# Shaping a minibinder against an Aha1-like domain

The target is an Activator of Hsp90 ATPase homologue 1/2-like C-terminal domain-containing protein, or possibly one domain of it.

Target sequence: MTIERRLAHAGFTLTRDYPVPVPRVWDAFADEQQKQAWWGAGDAIEPGEWAFDFRVGGRDVAEGTFHDGPVSRYEATYTDIVEHVRIVTTYDMWLDGIHMSTSVASLEFERIDEGTRFTHVEHGVFFDRFWADGPNREQGTGGLIEALGEYLA

Starting minibinder, 66 residues: FEEVAKGIRNGDFALAYSYMLLDKVEEENPGLSEEEIAEIHQELLNKVMAVVKKGRKEYFKRLKQQ

Computed backbone of the complex, before any changes:
Amino acid sequence: MTIERRLAHAGFTLTRDYPVPVPRVWDAFADEQQKQAWWGAGDAIEPGEWAFDFRVGGRDVAEGTFHDGPVSRYEATYTDIVEHVRIVTTYDMWLDGIHMSTSVASLEFERIDEGTRFTHVEHGVFFDRFWADGPNREQGTGGLIEALGEYLA
Amino acid sequence: FEEVAKGIRNGDFALAYSYMLLDKVEEENPGLSEEEIAEIHQELLNKVMAVVKKGRKEYFKRLKQQ
Repeated sequence: MTIERRLAHAGFTLTRDYPVPVPRVWDAFADEQQKQAWWGAGDAIEPGEWAFDFRVGGRDVAEGTFHDGPVSRYEATYTDIVEHVRIVTTYDMWLDGIHMSTSVASLEFERIDEGTRFTHVEHGVFFDRFWADGPNREQGTGGLIEALGEYLA
Repeated sequence: FEEVAKGIRNGDFALAYSYMLLDKVEEENPGLSEEEIAEIHQELLNKVMAVVKKGRKEYFKRLKQQ
């Protein structure tokens, strides 16, 4: 039996406080070199296409391959950017060229007494075999938010 | 397993790796329900992410000492 016509919806909110000023957290997303340092695929991944265009209407692409394994592809479009306040994207994910999901994500940056409160809110639709991927996406995003904290520390 | 996962920093690629591991589980266990597969997948991803987290911490420690 196959899961060729399944569609699921999932969303999540993750919040983290970073002990650095808002401009420092912001620049980790706005500066290409910084984003590659913490957001990049890692040494186990053979890099594919990479694109970074941080502007409303701009597109990001990150593609990579395990040596003998699947090709992972991320494509995002920036739909809203307010400097030091928020970033909004729509994005798609593919695994071996098969469309996994389409999502909307917002990143919010708030000054607090001890640094920056960062909030990631996301909702996506997950296609066919990937119908149950919502909790896994939340876990992966949580890992990226932890990586950001380690990069900034 | 650990050597590969240690080299992953981005969760999206960790997720991709977990699907490769899941494919092998499905081949070995063709009678699993969709719900059982989803639960197994979450467990596999948890294991991958735990190793990824360890590798990432070592990587950032080395970067700060440069």

The site on the target includes W39 and the loop after it, strands carrying S72, Y74 and M93, a loop bearing F66, and a helix running from about D133 to Y151. The binder has three helices.

Every structure and outcome here comes from computation, and nothing has been measured. Mutations always refer to the binder. Each variant is made from, and compared with, the working design, meaning the best so far, and its mutations are carried forward only where stated.

## The first loop, helix 2 and helix 3

Upon I8W/K64Y, the complex is predicted to form less readily. W8 keeps the contact with target F66 and adds I45, while Y64 hydrogen-bonds to the target backbone at Y151 instead of E150 and A153. Binder G7 and R9 lose backbone hydrogen bonds to target A44 and A41, so the bulky indole may displace the loop, though either mutation could be responsible.

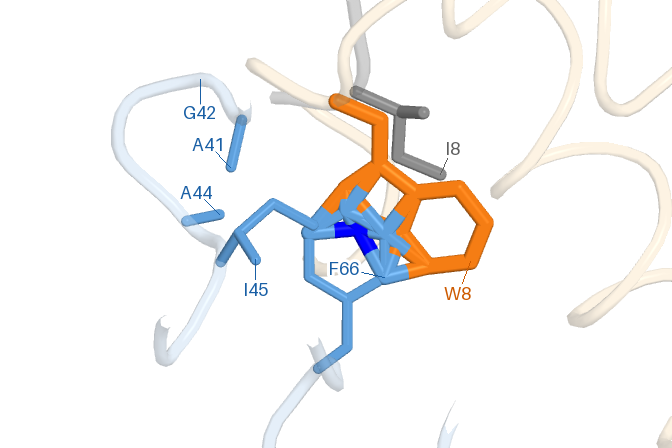
I8W near target I45 and F66, with the old side chain gray, the new one orange and target residues blue. In every panel, a dashed line is a polar contact in that particular model; the text follows the consensus of the predictions, so the two can differ.

Predicted binding strength for D12Y is far higher than for the working design. Early in helix 2, the aspartate rests against target M93, whereas tyrosine also reaches W39, Y74, R137 and L144. This largely hydrophobic pocket probably suits an uncharged ring better than a carboxylate, which is costly to strip of water. D12Y is carried forward.

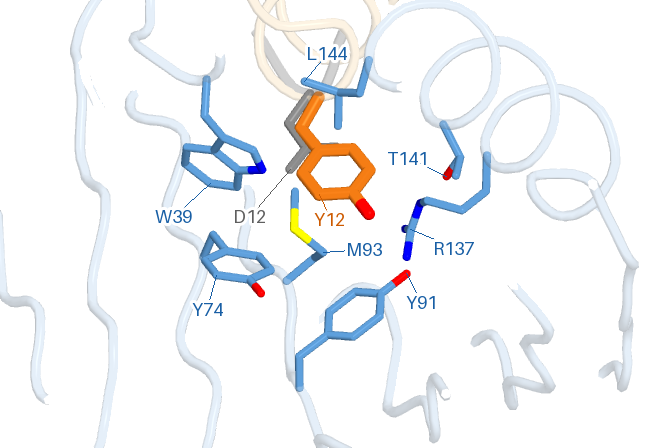
D12Y among target W39, Y74, M93, R137 and L144.

The modelled interaction of G7I/M49H loses much strength. Binder position 49 touches target Q139 either way. G7, however, makes backbone hydrogen bonds with target D43 and A44, while I7 merely leans on A44. Glycine may allow a close approach that a branched side chain prevents, although H49 could share the blame.

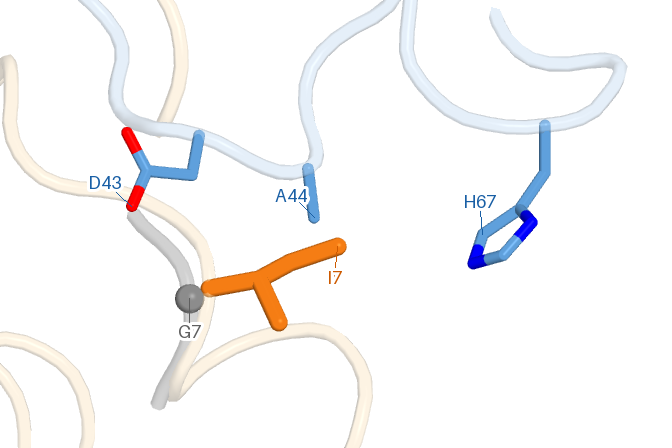
G7I beside target D43, A44 and H67.

With G11P/L45F, the complex is expected to form more readily. Proline settles against target G140 and L144, which glycine only grazes, and F45 adds target G140 to the leucine's contacts with N136 and Q139. Binder Y12 also gains hydrogen bonds to target S72 and Y91. Both new residues plausibly cover the space left by G140's lack of a side chain, and proline may steady the start of helix 2. The pair joins the working design.

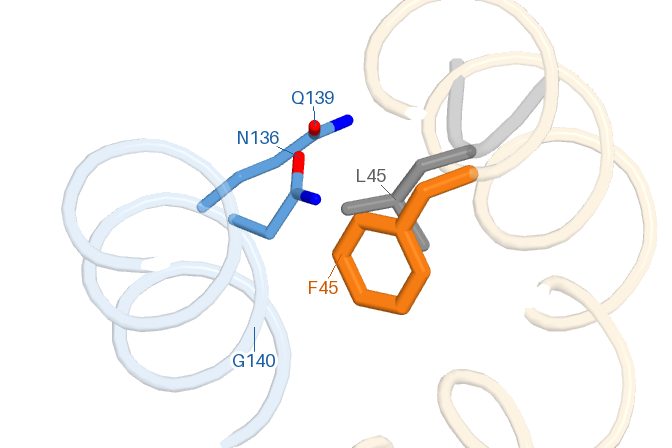
L45F against target N136, Q139 and G140.

Computed binding strength for N46D is about level with the working design. Amide and carboxylate both hydrogen-bond to target Q139, so the added charge appears to offer nothing.

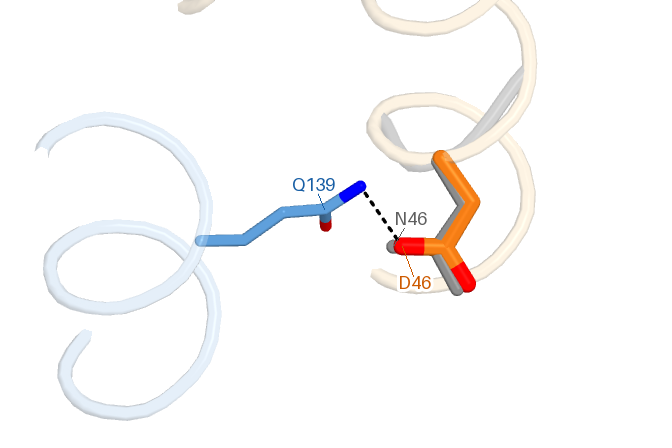
N46D beside target Q139.

The I37K/N46D variant roughly keeps the predicted strength of the working design. Binder position 37 has no lasting target contact in either form, and D46 again bonds to target Q139. Binder E34 loses its salt bridge to target R6 while binder A38 meets target W131, with no evident net effect.

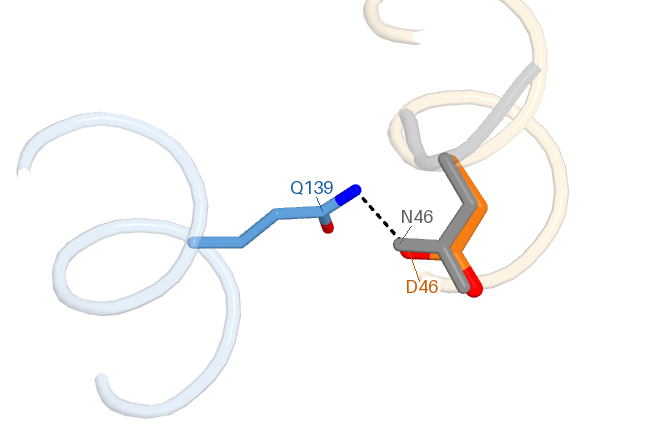
N46D, from the I37K/N46D variant, with target Q139.

Upon P11Q/F60H, the modelled complex forms far less readily. Q11 keeps the proline's contacts and adds hydrogen bonds to target T141. F60 lies against target W38, A147, E150 and Y151, but the more polar histidine leaves W38 and only brushes the rest. Lost hydrophobic packing, lost proline rigidity or both may outweigh the new hydrogen bonds.

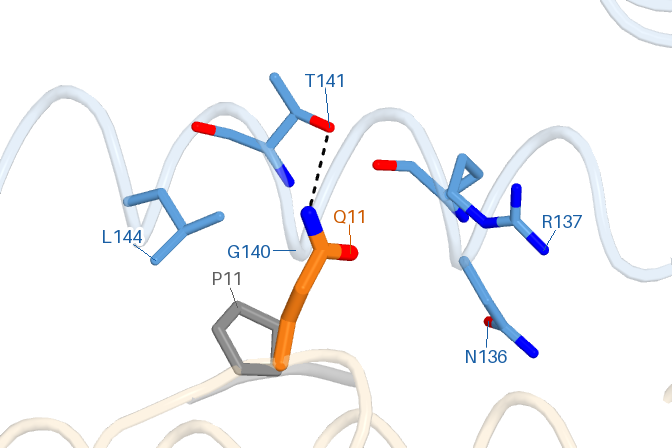
P11Q near target G140, T141 and L144.

## The N-terminus and the turn into helix 2

Predicted binding strength for F1L is essentially unchanged. Neither residue makes a steady contact with the target, which fits that result.

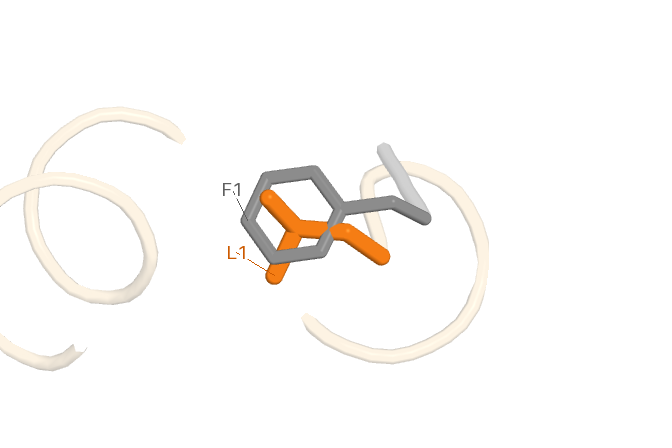
F1L, with no target residue close enough to draw.

The computed interaction of N10T weakens greatly. Asparagine hydrogen-bonds to the backbone of target W39, whereas the shorter, branched threonine only rests on W39 and G40. Binder Y12 also loses its hold on target Y91, suggesting that the asparagine helps position the whole turn.

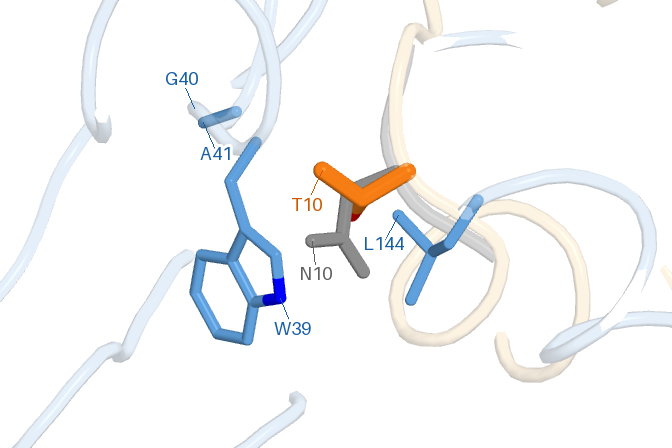
N10T beside target W39, G40 and A41.

Upon G7H, the complex is predicted to form less readily. Like isoleucine, histidine touches target A44 but gives up the backbone hydrogen bonds to D43 and A44. Here the mutation stands alone, which strengthens the inference that a side chain at this position obstructs backbone pairing.

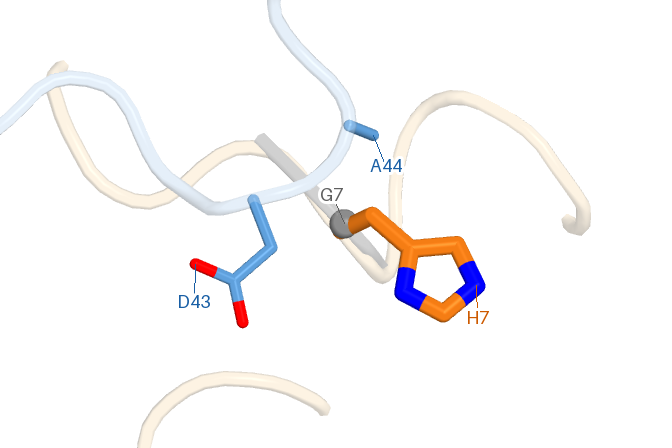
G7H beside target D43 and A44.

Expected binding strength for P11Y/R62H is far lower. Binder position 62 has no steady target contact either way. Y11 adds target R137 and T141 to the proline's contacts, but its neighbour Y12 loses target R137 and the hydrogen bond to Y91. The large ring may crowd the pocket, or the turn may miss proline's rigidity, as it might with Q11.

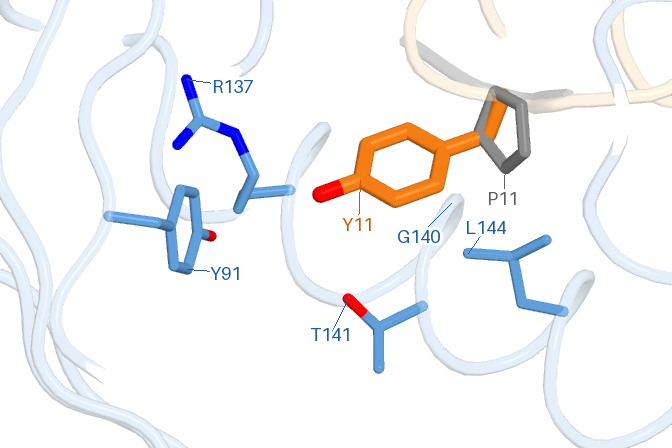
P11Y among target Y91, R137, G140, T141 and L144.

The interaction made by F13H/L15H loses much of its predicted strength. F13 spans target A41, I45, A62, E63, G64 and S72, of which histidine keeps only A41 and I45. Binder position 15 trades target M100 for N136, and the binder's backbone hydrogen bonds to target A41 and S72 disappear. Polar rings seem poor substitutes for this hydrophobic pair, though their separate effects are unknown.

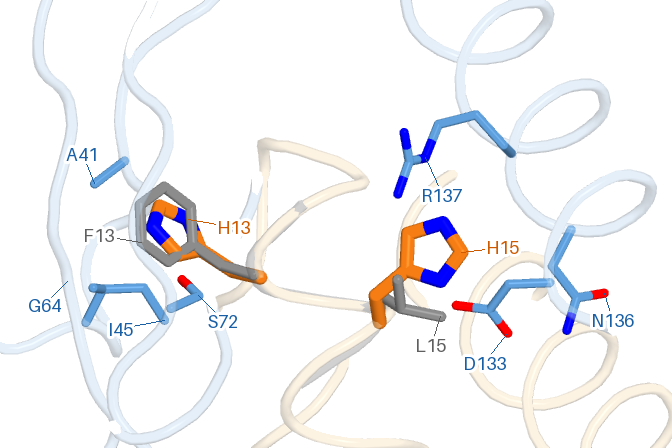
F13H and L15H with target A41, I45, G64, S72 and N136.

With Y12M/Q42R, the modelled complex forms more readily. M12 gives up target W39, Y91, M93 and R137 and lies along the strands at A62, S72, R73 and Y74, retaining the backbone hydrogen bond to S72. In helix 3, Q42 scarcely reaches the target, whereas R42 rests on P135 and hydrogen-bonds to N136 and Q139. Methionine's flexibility, arginine's reach or both may explain the gain. Both mutations are carried forward.

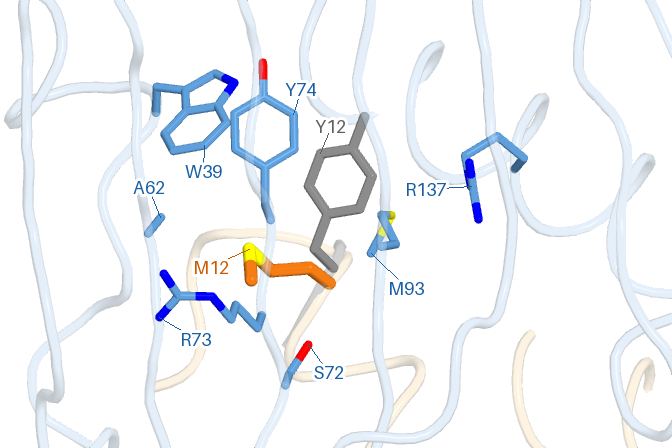
Y12M among target W39, A62, S72, R73, Y74 and M93.

## The flanks of the interface

Predicted binding strength for I8V/L22Q is lower than for the working design. V8 still touches target F66, and binder position 22 still only grazes target R129, although binder Y19 loses its packing there. These contacts do not clearly explain the decline.

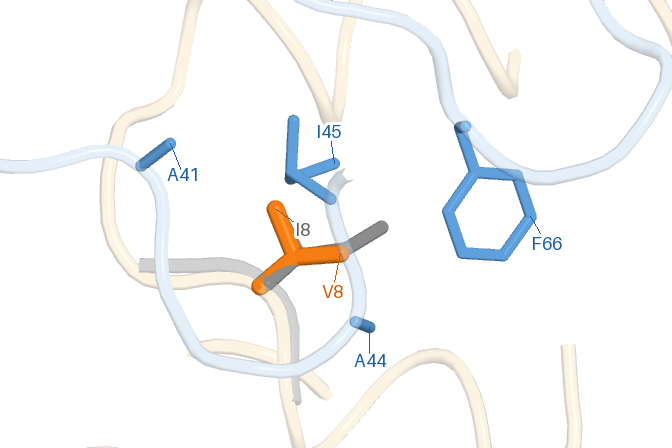
I8V near target A44, I45 and F66.

The F1L/A50E interaction keeps about the same computed strength. Neither position steadily engages the target before or after, and a new contact between binder M49 and target Q139 brings no apparent benefit.

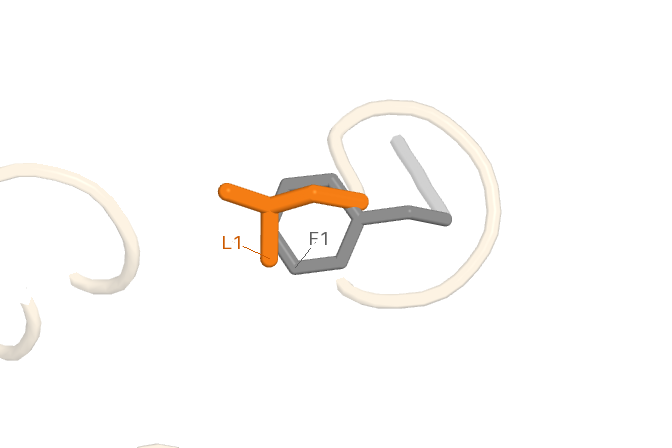
F1L, from the F1L/A50E variant, with no target residue near enough to show.

Upon L63Y, the complex is expected to form about as readily. Near the end of helix 3, tyrosine keeps the leucine's contact with target Y151 and adds A37. This edge seems to accept a larger ring without rewarding it.

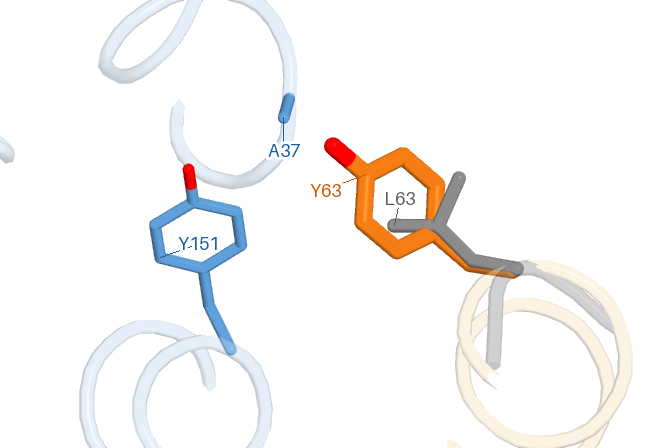
L63Y beside target A37 and Y151.

Modelled binding strength for V4L/Y17W is about level with the working design. Both positions stay on target F66. L4 lets go of target H67, while W17 picks up H67 and G69, so coverage of this target loop may simply be redistributed.

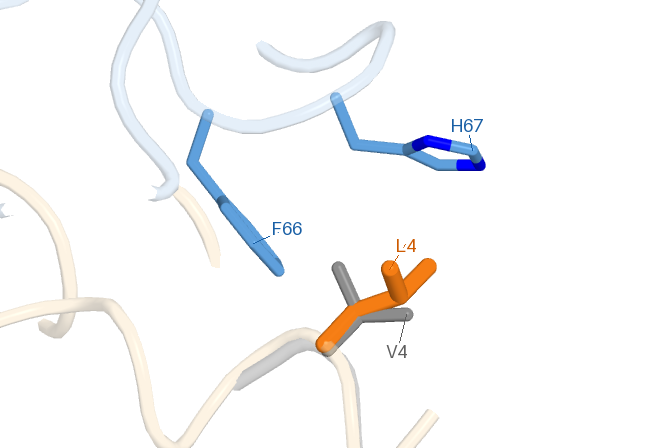
V4L beside target F66 and H67.

The predicted interaction of R9F/R42E loses strength. F9 preserves the backbone hydrogen bond to target A41 and the contact with G42, but no longer packs against A41. E42 loses the arginine's hydrogen bonds to target N136 and Q139, as fits a shorter side chain that cannot donate them. This supports a role for R42 without isolating it.

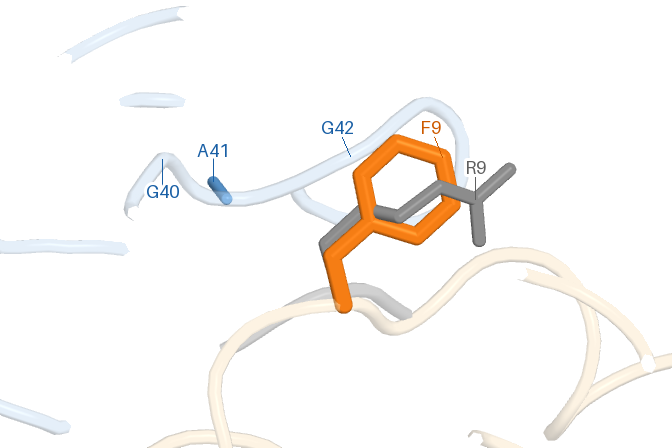
R9F beside target G40, A41 and G42.

Upon R62E, the computed complex forms about as readily. Neither side chain holds a steady target contact, which probably explains why even reversing the charge is tolerated.

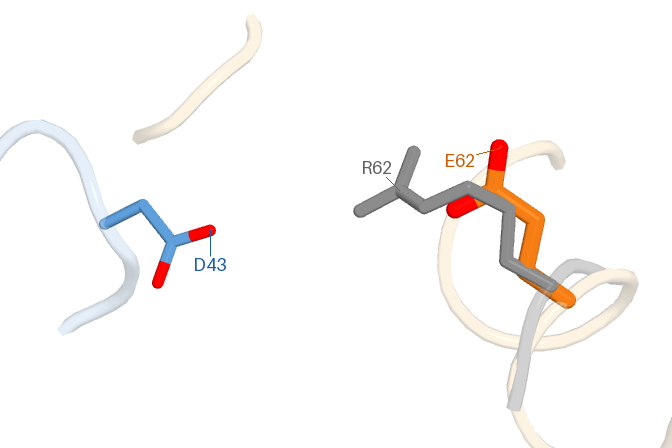
R62E near target D43.

## The whole interface

The best design overall is the Y12M/Q42R variant, which differs from the start by G11P/D12M/Q42R/L45F. It is predicted to bind far better than the starting design, and its interface is modelled with confidence.

Final sequence: FEEVAKGIRNPMFALAYSYMLLDKVEEENPGLSEEEIAEIHRELFNKVMAVVKKGRKEYFKRLKQQ

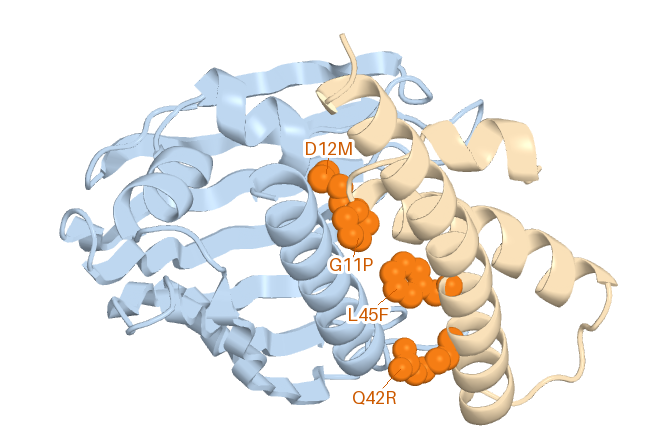
The final complex, with the target pale blue, the binder pale orange and the side chains that differ from the start as orange spheres.

The predictions favor a binder whose residues 7 to 13 fit closely against the target. That means glycine at 7 for backbone pairing with target D43 and A44, asparagine at 10 for the backbone of target W39, and a sizeable uncharged side chain at 12, such as tyrosine or methionine. Single mutations support the importance of each of these positions.

Paired mutations give less certain support to proline at 11 and phenylalanine at 45 against the target helix, arginine at 42 for target N136 and Q139, and isoleucine at 8 on target F66. They likewise favor hydrophobic residues at binder positions 13, 15 and 60: phenylalanine over the target strands, leucine on target M100, and phenylalanine by target W38 and Y151.

The models argue against a side chain at binder position 7, threonine at 10 and aspartate at 12, and more tentatively against replacing P11, putting an acid at 42 or exchanging the hydrophobic anchors for histidine. The substitutions tried at binder positions 1, 4, 17, 37, 46, 50 and 63 make little predicted difference, so added contact around the edges seems to matter less than a well-seated central turn.